# Fitting a helical minibinder to the strands and loop of a WGR domain

The site posed a problem of mixed chemistry. Its strands placed hydrophobic side chains among charged and polar ones, and a neighboring loop presented proline, leucine and backbone groups. A binder had to cover the nonpolar patches without stranding polar atoms away from water. The target was a WGR domain-containing protein from Paenibacillus, possibly a single domain of it, and the binder had 92 residues.

Target sequence: MMTIRHSIACDGSDVLVRETGLRSFEVSIQARINPLGKGNVLETFAGLEEAVAAAEHFCKLHAAAKEQGYHLEEGYFVKVDKPKHHVGRLLQERKSPDDLAALLLAQI

Starting binder: NPPLSPEERAEIRERVNEQFAILEIHIENVRRYIAKGEYKKAMKDVMAGLEIIARVLKYAPEYEEEFAEYVRKLKRLFRRVRRLLKESGANQ

In silico complex, binder last:
């Protein structure tokens, strides 16, 4: 049985931290099209505090990407005619929102 | 519309139960933020809870009665937080 350990309201959606096993904490975003759906997994972490921090960090990254015209699609930040950016990788690398914004702005 | 299989009904029940767990987290956050005097944050969690219910009931209105107590509780918290925001703003 999965246990909801944390939930953050983030730009009209909830970002969830689920304990899925012993040292297994899943960060996901709630599905908007089907609110009773499981949502999209962004990344899995070994520690609860790490997962909660990543969920909060995701909200900042999402805001920065949205400001540059990107949207979230199946765990990637995407924009027409631009390279996709894997969110789980950005979270694991702890990419700052400013560094992400600069990266996205430089893409032509 | 074709009738849902037993498996499909069980999955929906599980997702609805998850929504209750998420709502309880938001309600606890509201109470915690009220106790800390952080009323704007409390209001954010009230609205998050109400938005969850609104989205679920738009998709699956047959669950309205199961969410009724949560709606009443969140509406009471909304009024409480709104009053606290007004009172705290009057001191600034």
């Amino acid at each position: 049985m999965m246990t909801i350990r944390h939930s953050i309201a983030c730009d009209g959606s909830d970002v969830l931290v689920r304990e899925t096993g012993l040292r297994s904490f899943e960060v996901s975003i709630q599905a908007r099209i089907n609110p009773l759906g499981k949502g999209n997994v962004l990344e899995t972490f070994a520690g609860l505090e790490e997962a909660v921090a990543a969920a909060e960090h995701f909200c900042k990254l999402h805001a920065a990407a949205k400001e540059q015209g990107y949207h979230l699609e199946e765990g990637y930040f995407v924009k027409v005619d631009k390279p996709k950016h894997h969110v789980g990788r950005l979270l694991q690398e702890r990419k700052s929102p400013d560094d992400l914004a600069a990266l996205l702005l430089a893409q032509i | 519309n074709p009738p849902l299989s037993p498996e499909e009904r069980a999955e929906i029940r599980e997702r609805v139960n998850e929504q209750f767990a998420i709502l309880e987290i938001h309600i606890e956050n509201v109470r915690r933020y009220i106790a800390k005097g952080e009323y704007k944050k409390a209001m954010k969690d009230v609205m998050a809870g109400l938005e969850i219910i609104a989205r679920v009931l738009k998709y699956a209105p047959e669950y309205e009665e199961e969410f009724a107590e949560y709606v009443r509780k969140l509406k009471r918290l909304f009024r409480r937080v709104r009053r606290l925001l007004k009172e705290s703003g009057a001191n600034q």

Every structure was modeled, and every outcome was a prediction from a computed score, not a measurement. A script chose the mutations, and each design was compared with the parent sequence, the best one up to that point.

## Helix 1 against the strands and loop

Design 1 changed glutamate 18 to tryptophan and histidine 26 to lysine, and scored about level with the parent sequence, which was retained. Binder position 18 traded a salt bridge with target Arg18 for packing against that residue and Ile4. Binder Lys26 formed a salt bridge with target Asp14 and a hydrogen bond to Ser7, where histidine had bonded to Asp14 and rested on Ala9. Gains and losses may have canceled.

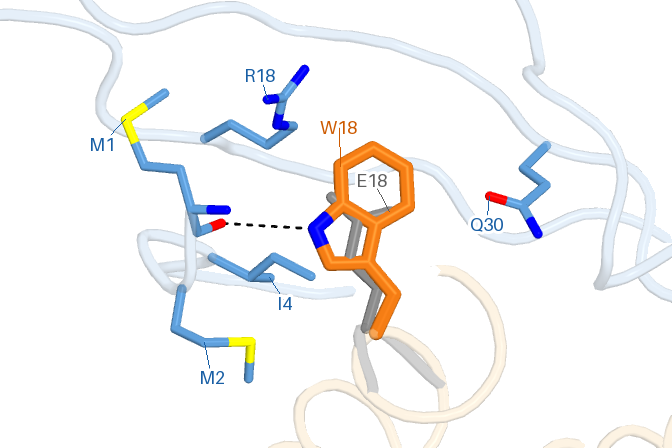
Glutamate 18 to tryptophan near target Ile4 and Arg18, with the old side chain gray, the new one orange and target residues blue. In every panel, a dashed line is a polar contact in that particular model; some don't hold up in repeat predictions, and the text doesn't count them.

Design 2, glutamine 19 to arginine, scored far above the parent sequence and replaced it. The glutamine had only grazed target Gln30, Pro35 and Leu36. Arginine hydrogen-bonded to the backbone of target Pro35 and Gly37 and lay against Leu36. Its length and multiple hydrogen-bond donors probably suited a loop with available carbonyl oxygens.

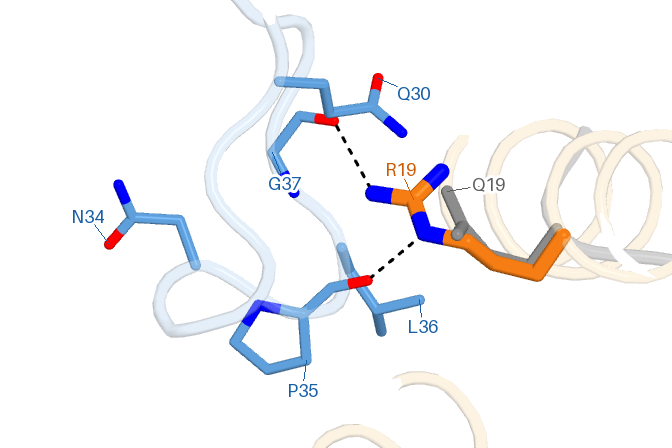
Glutamine 19 to arginine beside target Pro35, Leu36 and Gly37.

Design 3 combined glutamate 18 to phenylalanine, alanine 48 to aspartate and glutamate 51 to lysine. It fell far below the parent sequence, and no reliable binding arrangement emerged. The two binder glutamates had formed salt bridges with target Arg18 and Arg32, respectively, while binder Ala48 had sat near target Asp14. Lost charge pairs and new repulsions were plausible causes, though no single mutation could be blamed.

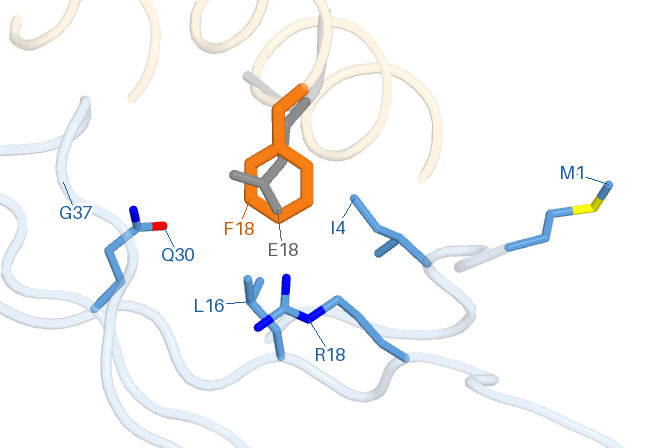
Glutamate 18 to phenylalanine, with target Ile4, Leu16 and Arg18.

## Helix 2 and the edges of the interface

In design 4, aspartate 45 to isoleucine and alanine 48 to leucine gave a score far below the parent sequence. The complex could not be modeled with confidence. Both original residues had lightly touched target Ala9, and binder Ala48 had also bordered target Asp14 and Arg32. Added hydrophobic bulk may have fitted poorly beside those charges.

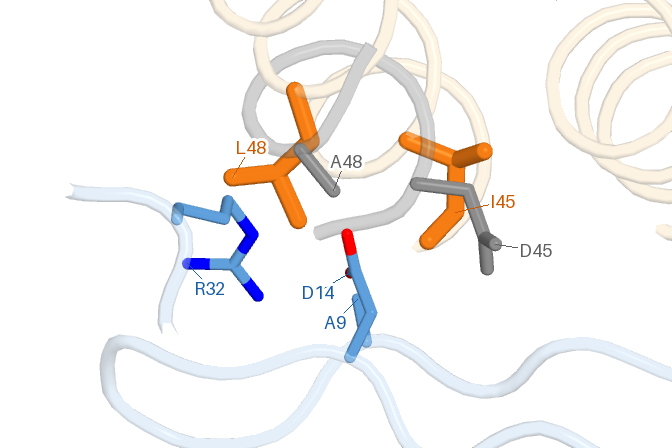
Alanine 48 to leucine and aspartate 45 to isoleucine, with target Ala9, Asp14 and Arg32.

Design 5 paired arginine 15 to asparagine with arginine 55 to lysine and also scored far below the parent sequence. Binder Asn15 kept contact with target Leu36 and bonded to its backbone, but no longer reached Lys38. Binder position 55 shifted from target Arg32 and Ile33 to Pro35, and binder Arg19 lost its packing on target Leu36. Reduced coverage of the loop may have outweighed the new bond.

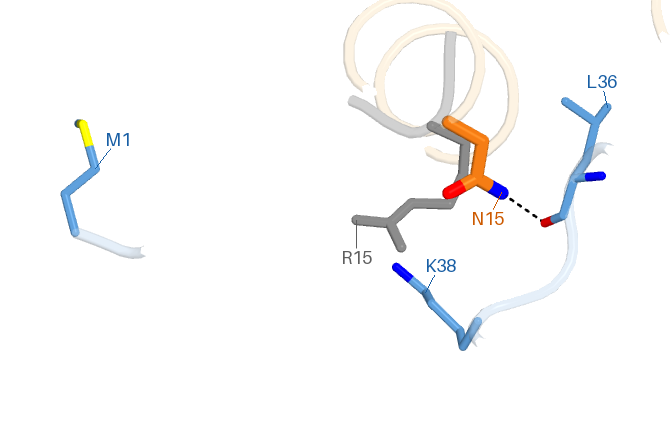
Arginine 15 to asparagine near target Leu36 and Lys38.

Lysine 44 to phenylalanine put design 6 below the parent sequence. The binder's lysine had hardly met target Ala9, whereas the ring packed against Ala9, Cys10 and Asp11. The extra contact did not explain the decline, although an aromatic ring may have been a poorer neighbor than lysine for the aspartate.

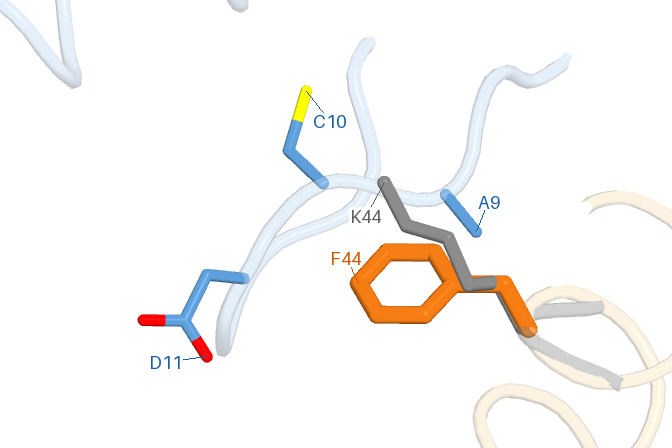
Lysine 44 to phenylalanine beside target Ala9, Cys10 and Asp11.

Design 7, with isoleucine 25 to valine and tyrosine 59 to methionine, landed far below the parent sequence. Binder Val25, one carbon smaller, still met target His6 and Ser7 but lost Ile4. Binder Met59 kept the tyrosine's contact with target Pro35 and added Leu36. The missing hydrophobic contact on the strand was a possible cause, but the mutations were not separated.

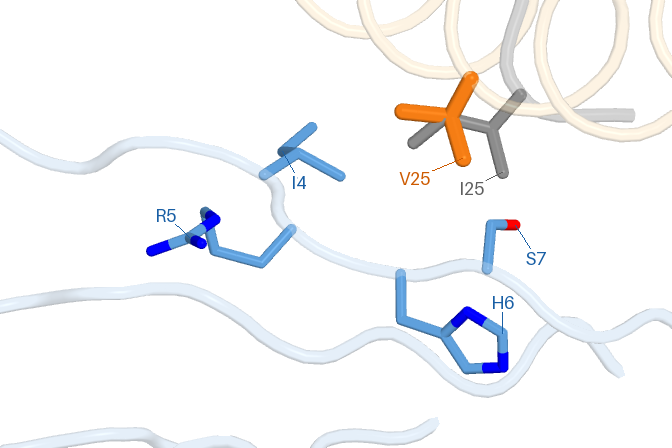
Isoleucine 25 to valine against target Ile4, His6 and Ser7.

## Around the target's Arg32

Design 8 changed the binder's arginine 32 to tyrosine and glutamate 51 to aspartate, and scored far below the parent sequence. The tyrosine made no lasting contact where arginine had brushed target His6. Binder Asp51 lost the glutamate's packing and salt bridge with target Arg32 and only skimmed Gly12, suggesting that the right charge was insufficient without the reach. Binder His26 also lost its hold on target Ala9 and Asp14.

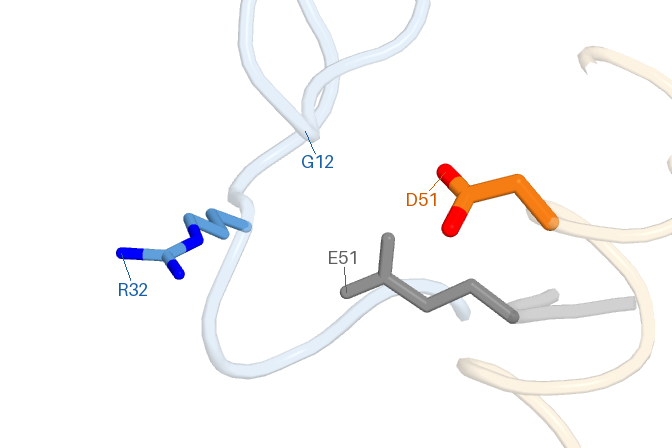
Glutamate 51 to aspartate, with target Gly12 and Arg32.

With alanine 48 to glutamate and glutamate 51 to tryptophan, design 9 came in below the parent sequence. Binder Glu48 took over the salt bridge to target Arg32, which Trp51 scarcely touched, but also approached the like-charged target Asp14. Binder Arg19 gained a salt bridge with that aspartate while losing target Leu36 and Gly37. Moving the acid may have brought repulsion and disturbed the fit to the loop.

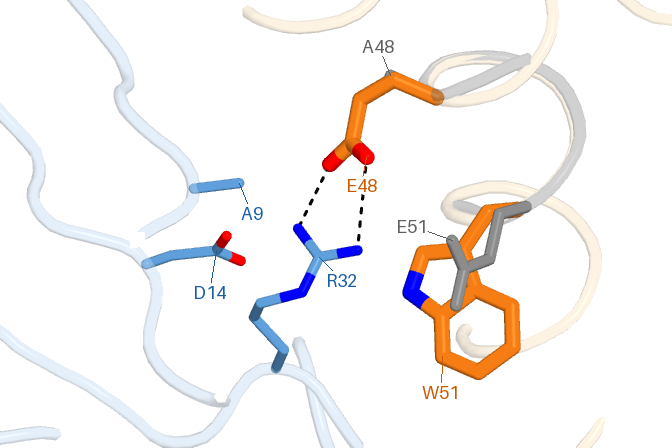
Alanine 48 to glutamate and glutamate 51 to tryptophan near target Asp14 and Arg32, with the old binder laid onto the new pose.

## The Pro35 loop and adjoining strands

Design 10, arginine 19 to asparagine, scored below the parent sequence. The binder's asparagine bonded to the backbone of target Pro35 and packed on it, but reached neither Gly37 nor Leu36. Together with the original glutamine, this suggested that a shorter, neutral amide could not span the loop as arginine did.

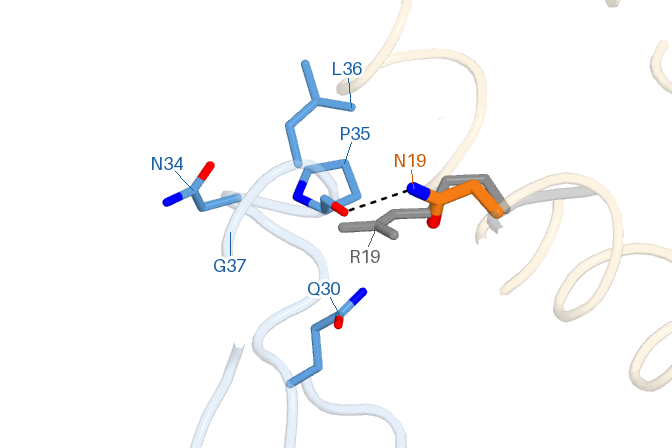
Arginine 19 to asparagine beside target Pro35, Leu36 and Gly37.

Design 11 carried phenylalanine 20 to isoleucine, arginine 55 to phenylalanine and glutamate 87 to lysine. It scored above the parent sequence, and all three mutations were carried forward. Binder Phe55 kept the contacts with target Arg32 and Ile33 and added Pro35, while binder Arg19 gained a bond to the backbone of target Asn34 but stopped packing on Leu36. Aromatic rings pack well against proline, making Phe55 a plausible contributor. Binder positions 20 and 87 had no persistent target contact before or after, but indirect effects remained possible.

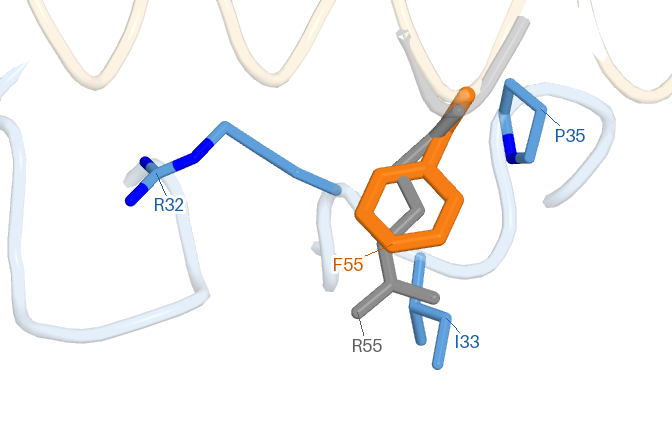
Arginine 55 to phenylalanine against target Arg32, Ile33 and Pro35.

Isoleucine 25 to proline, histidine 26 to glycine and phenylalanine 55 to asparagine left design 12 far below the parent sequence. Its placement on the target was uncertain. The mutations removed side chains that had covered target Ile4, His6 and Ser7, bonded to Ser7 and Asp14, and packed on the loop. Adjacent proline and glycine could also have destabilized helix 1.

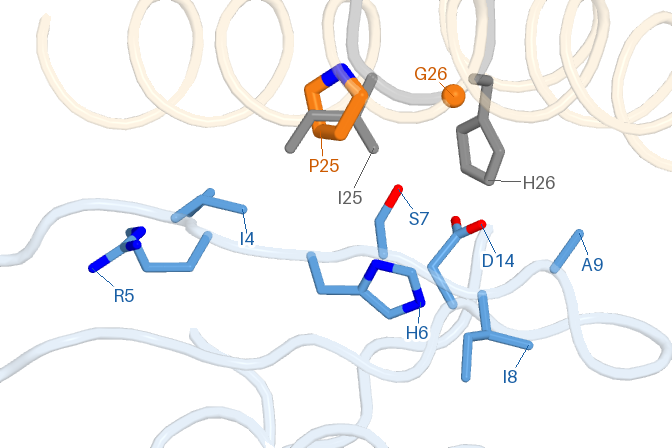
Isoleucine 25 to proline and histidine 26 to glycine, with target Ile4, His6, Ser7, Ala9 and Asp14.

Design 13 changed only alanine 48 to serine, yet scored far below the parent sequence. Binder Ser48 hydrogen-bonded to target Arg32, which alanine had merely brushed, and binder His26 stopped packing on target Ser7. These shifts hardly accounted for so large a drop. Every design replacing Ala48 had scored below its parent, hinting that the position tolerated little beyond a methyl group.

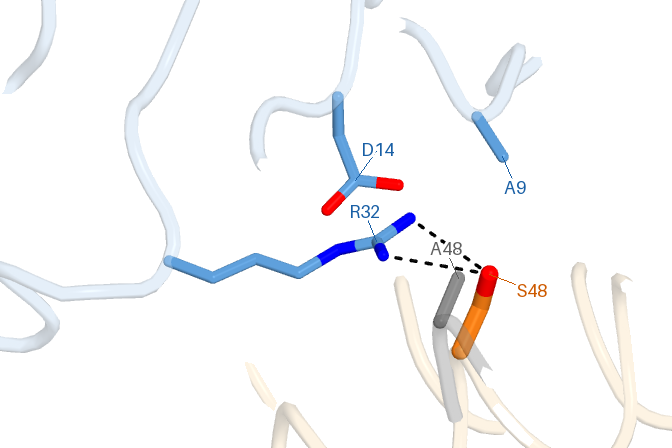
Alanine 48 to serine near target Ala9, Asp14 and Arg32.

Design 14, tyrosine 59 to lysine with alanine 60 to valine, rose above the parent sequence and took its place. Binder Lys59 packed on target Leu36 as well as Pro35, presumably through its hydrocarbon stem, while binder position 60 still made no stable contact. Methionine had reached the same target residues in design 7, so that contact alone did not explain the gain, and neither mutation was tested by itself.

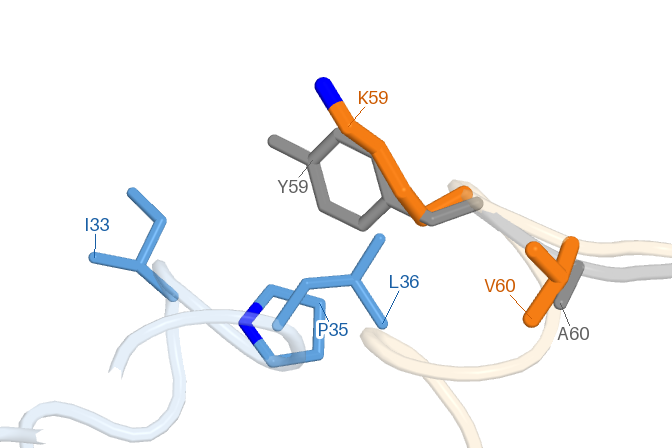
Tyrosine 59 to lysine and alanine 60 to valine near target Pro35 and Leu36.

In design 15, arginine 15 to lysine and phenylalanine 55 to leucine took the score below the parent sequence. Binder Lys15 retained target Leu36 but lost Lys38, and binder Leu55 retained target Arg32 and Ile33 but lost Pro35. Binder Arg19 also gave up its bond to target Gly37. Both mutations looked conservative, but together they apparently loosened the fit around the loop.

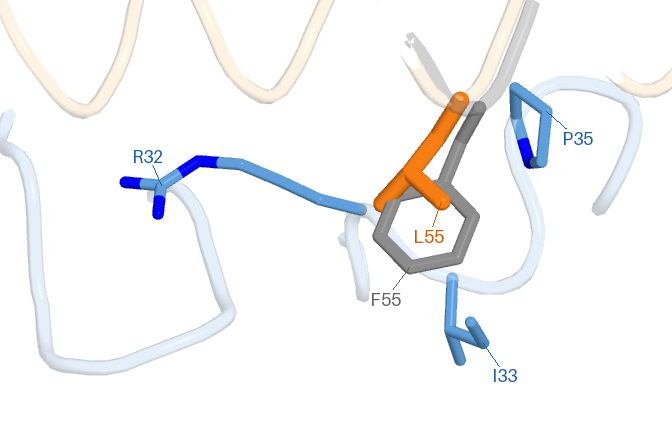
Phenylalanine 55 to leucine, with target Arg32, Ile33 and Pro35.

Design 16, aspartate 45 to valine, scored about the same as the parent sequence and was not adopted. Either side chain only grazed target Ala9, and the loss of some contacts from binder Ile22 and His26 had no clear cost. This tolerance hinted that Leu48 had been the larger problem in design 4, although that design had a different parent and isoleucine at position 45.

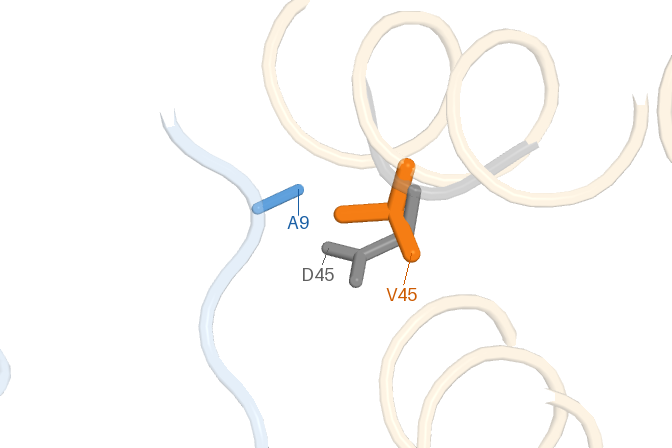
Aspartate 45 to valine near target Ala9.

## The interface as a whole

Design 14 was the best overall, scoring far above the starting binder with a confidently predicted interface. It carried Arg19, Ile20, Phe55, Lys59, Val60 and Lys87 as its mutations.

Final binder: NPPLSPEERAEIRERVNERIAILEIHIENVRRYIAKGEYKKAMKDVMAGLEIIAFVLKKVPEYEEEFAEYVRKLKRLFRRVRRLLKKSGANQ

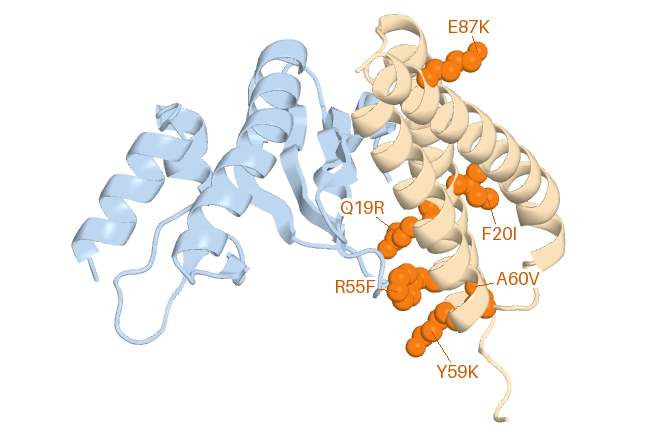
The final complex, with the target pale blue, the binder pale orange and side chains that differ from the start as orange spheres.

At the target's loop, the predictions favored a long hydrogen-bond donor at binder position 19, where arginine reached the backbone of Asn34, Pro35 and Gly37. This was the only gain traced to a single mutation. The preferred design also surrounded target Pro35 and Leu36 with aromatic Phe55, aliphatic Val56 and the long side chains of Arg15 and Lys59.

Along the strands, it used hydrophobic binder Ile22 and Ile25 to cover target Ile4, and binder His26 and Asn29 to make hydrogen bonds. Binder Glu18 paired with target Arg18, though a design lacking both it and His26 held level. Target Arg32 was met by binder Ile52 and by Glu51, an acid long enough to reach it.

The predictions disfavored replacing binder Ala48, shortening Arg19 or placing phenylalanine at 44. Less certainly, because the mutations came in groups, they argued against trimming Ile25, Glu51 or Phe55 and against helix-breaking residues in helix 1. An added contact or hydrogen bond did not by itself ensure stronger predicted binding.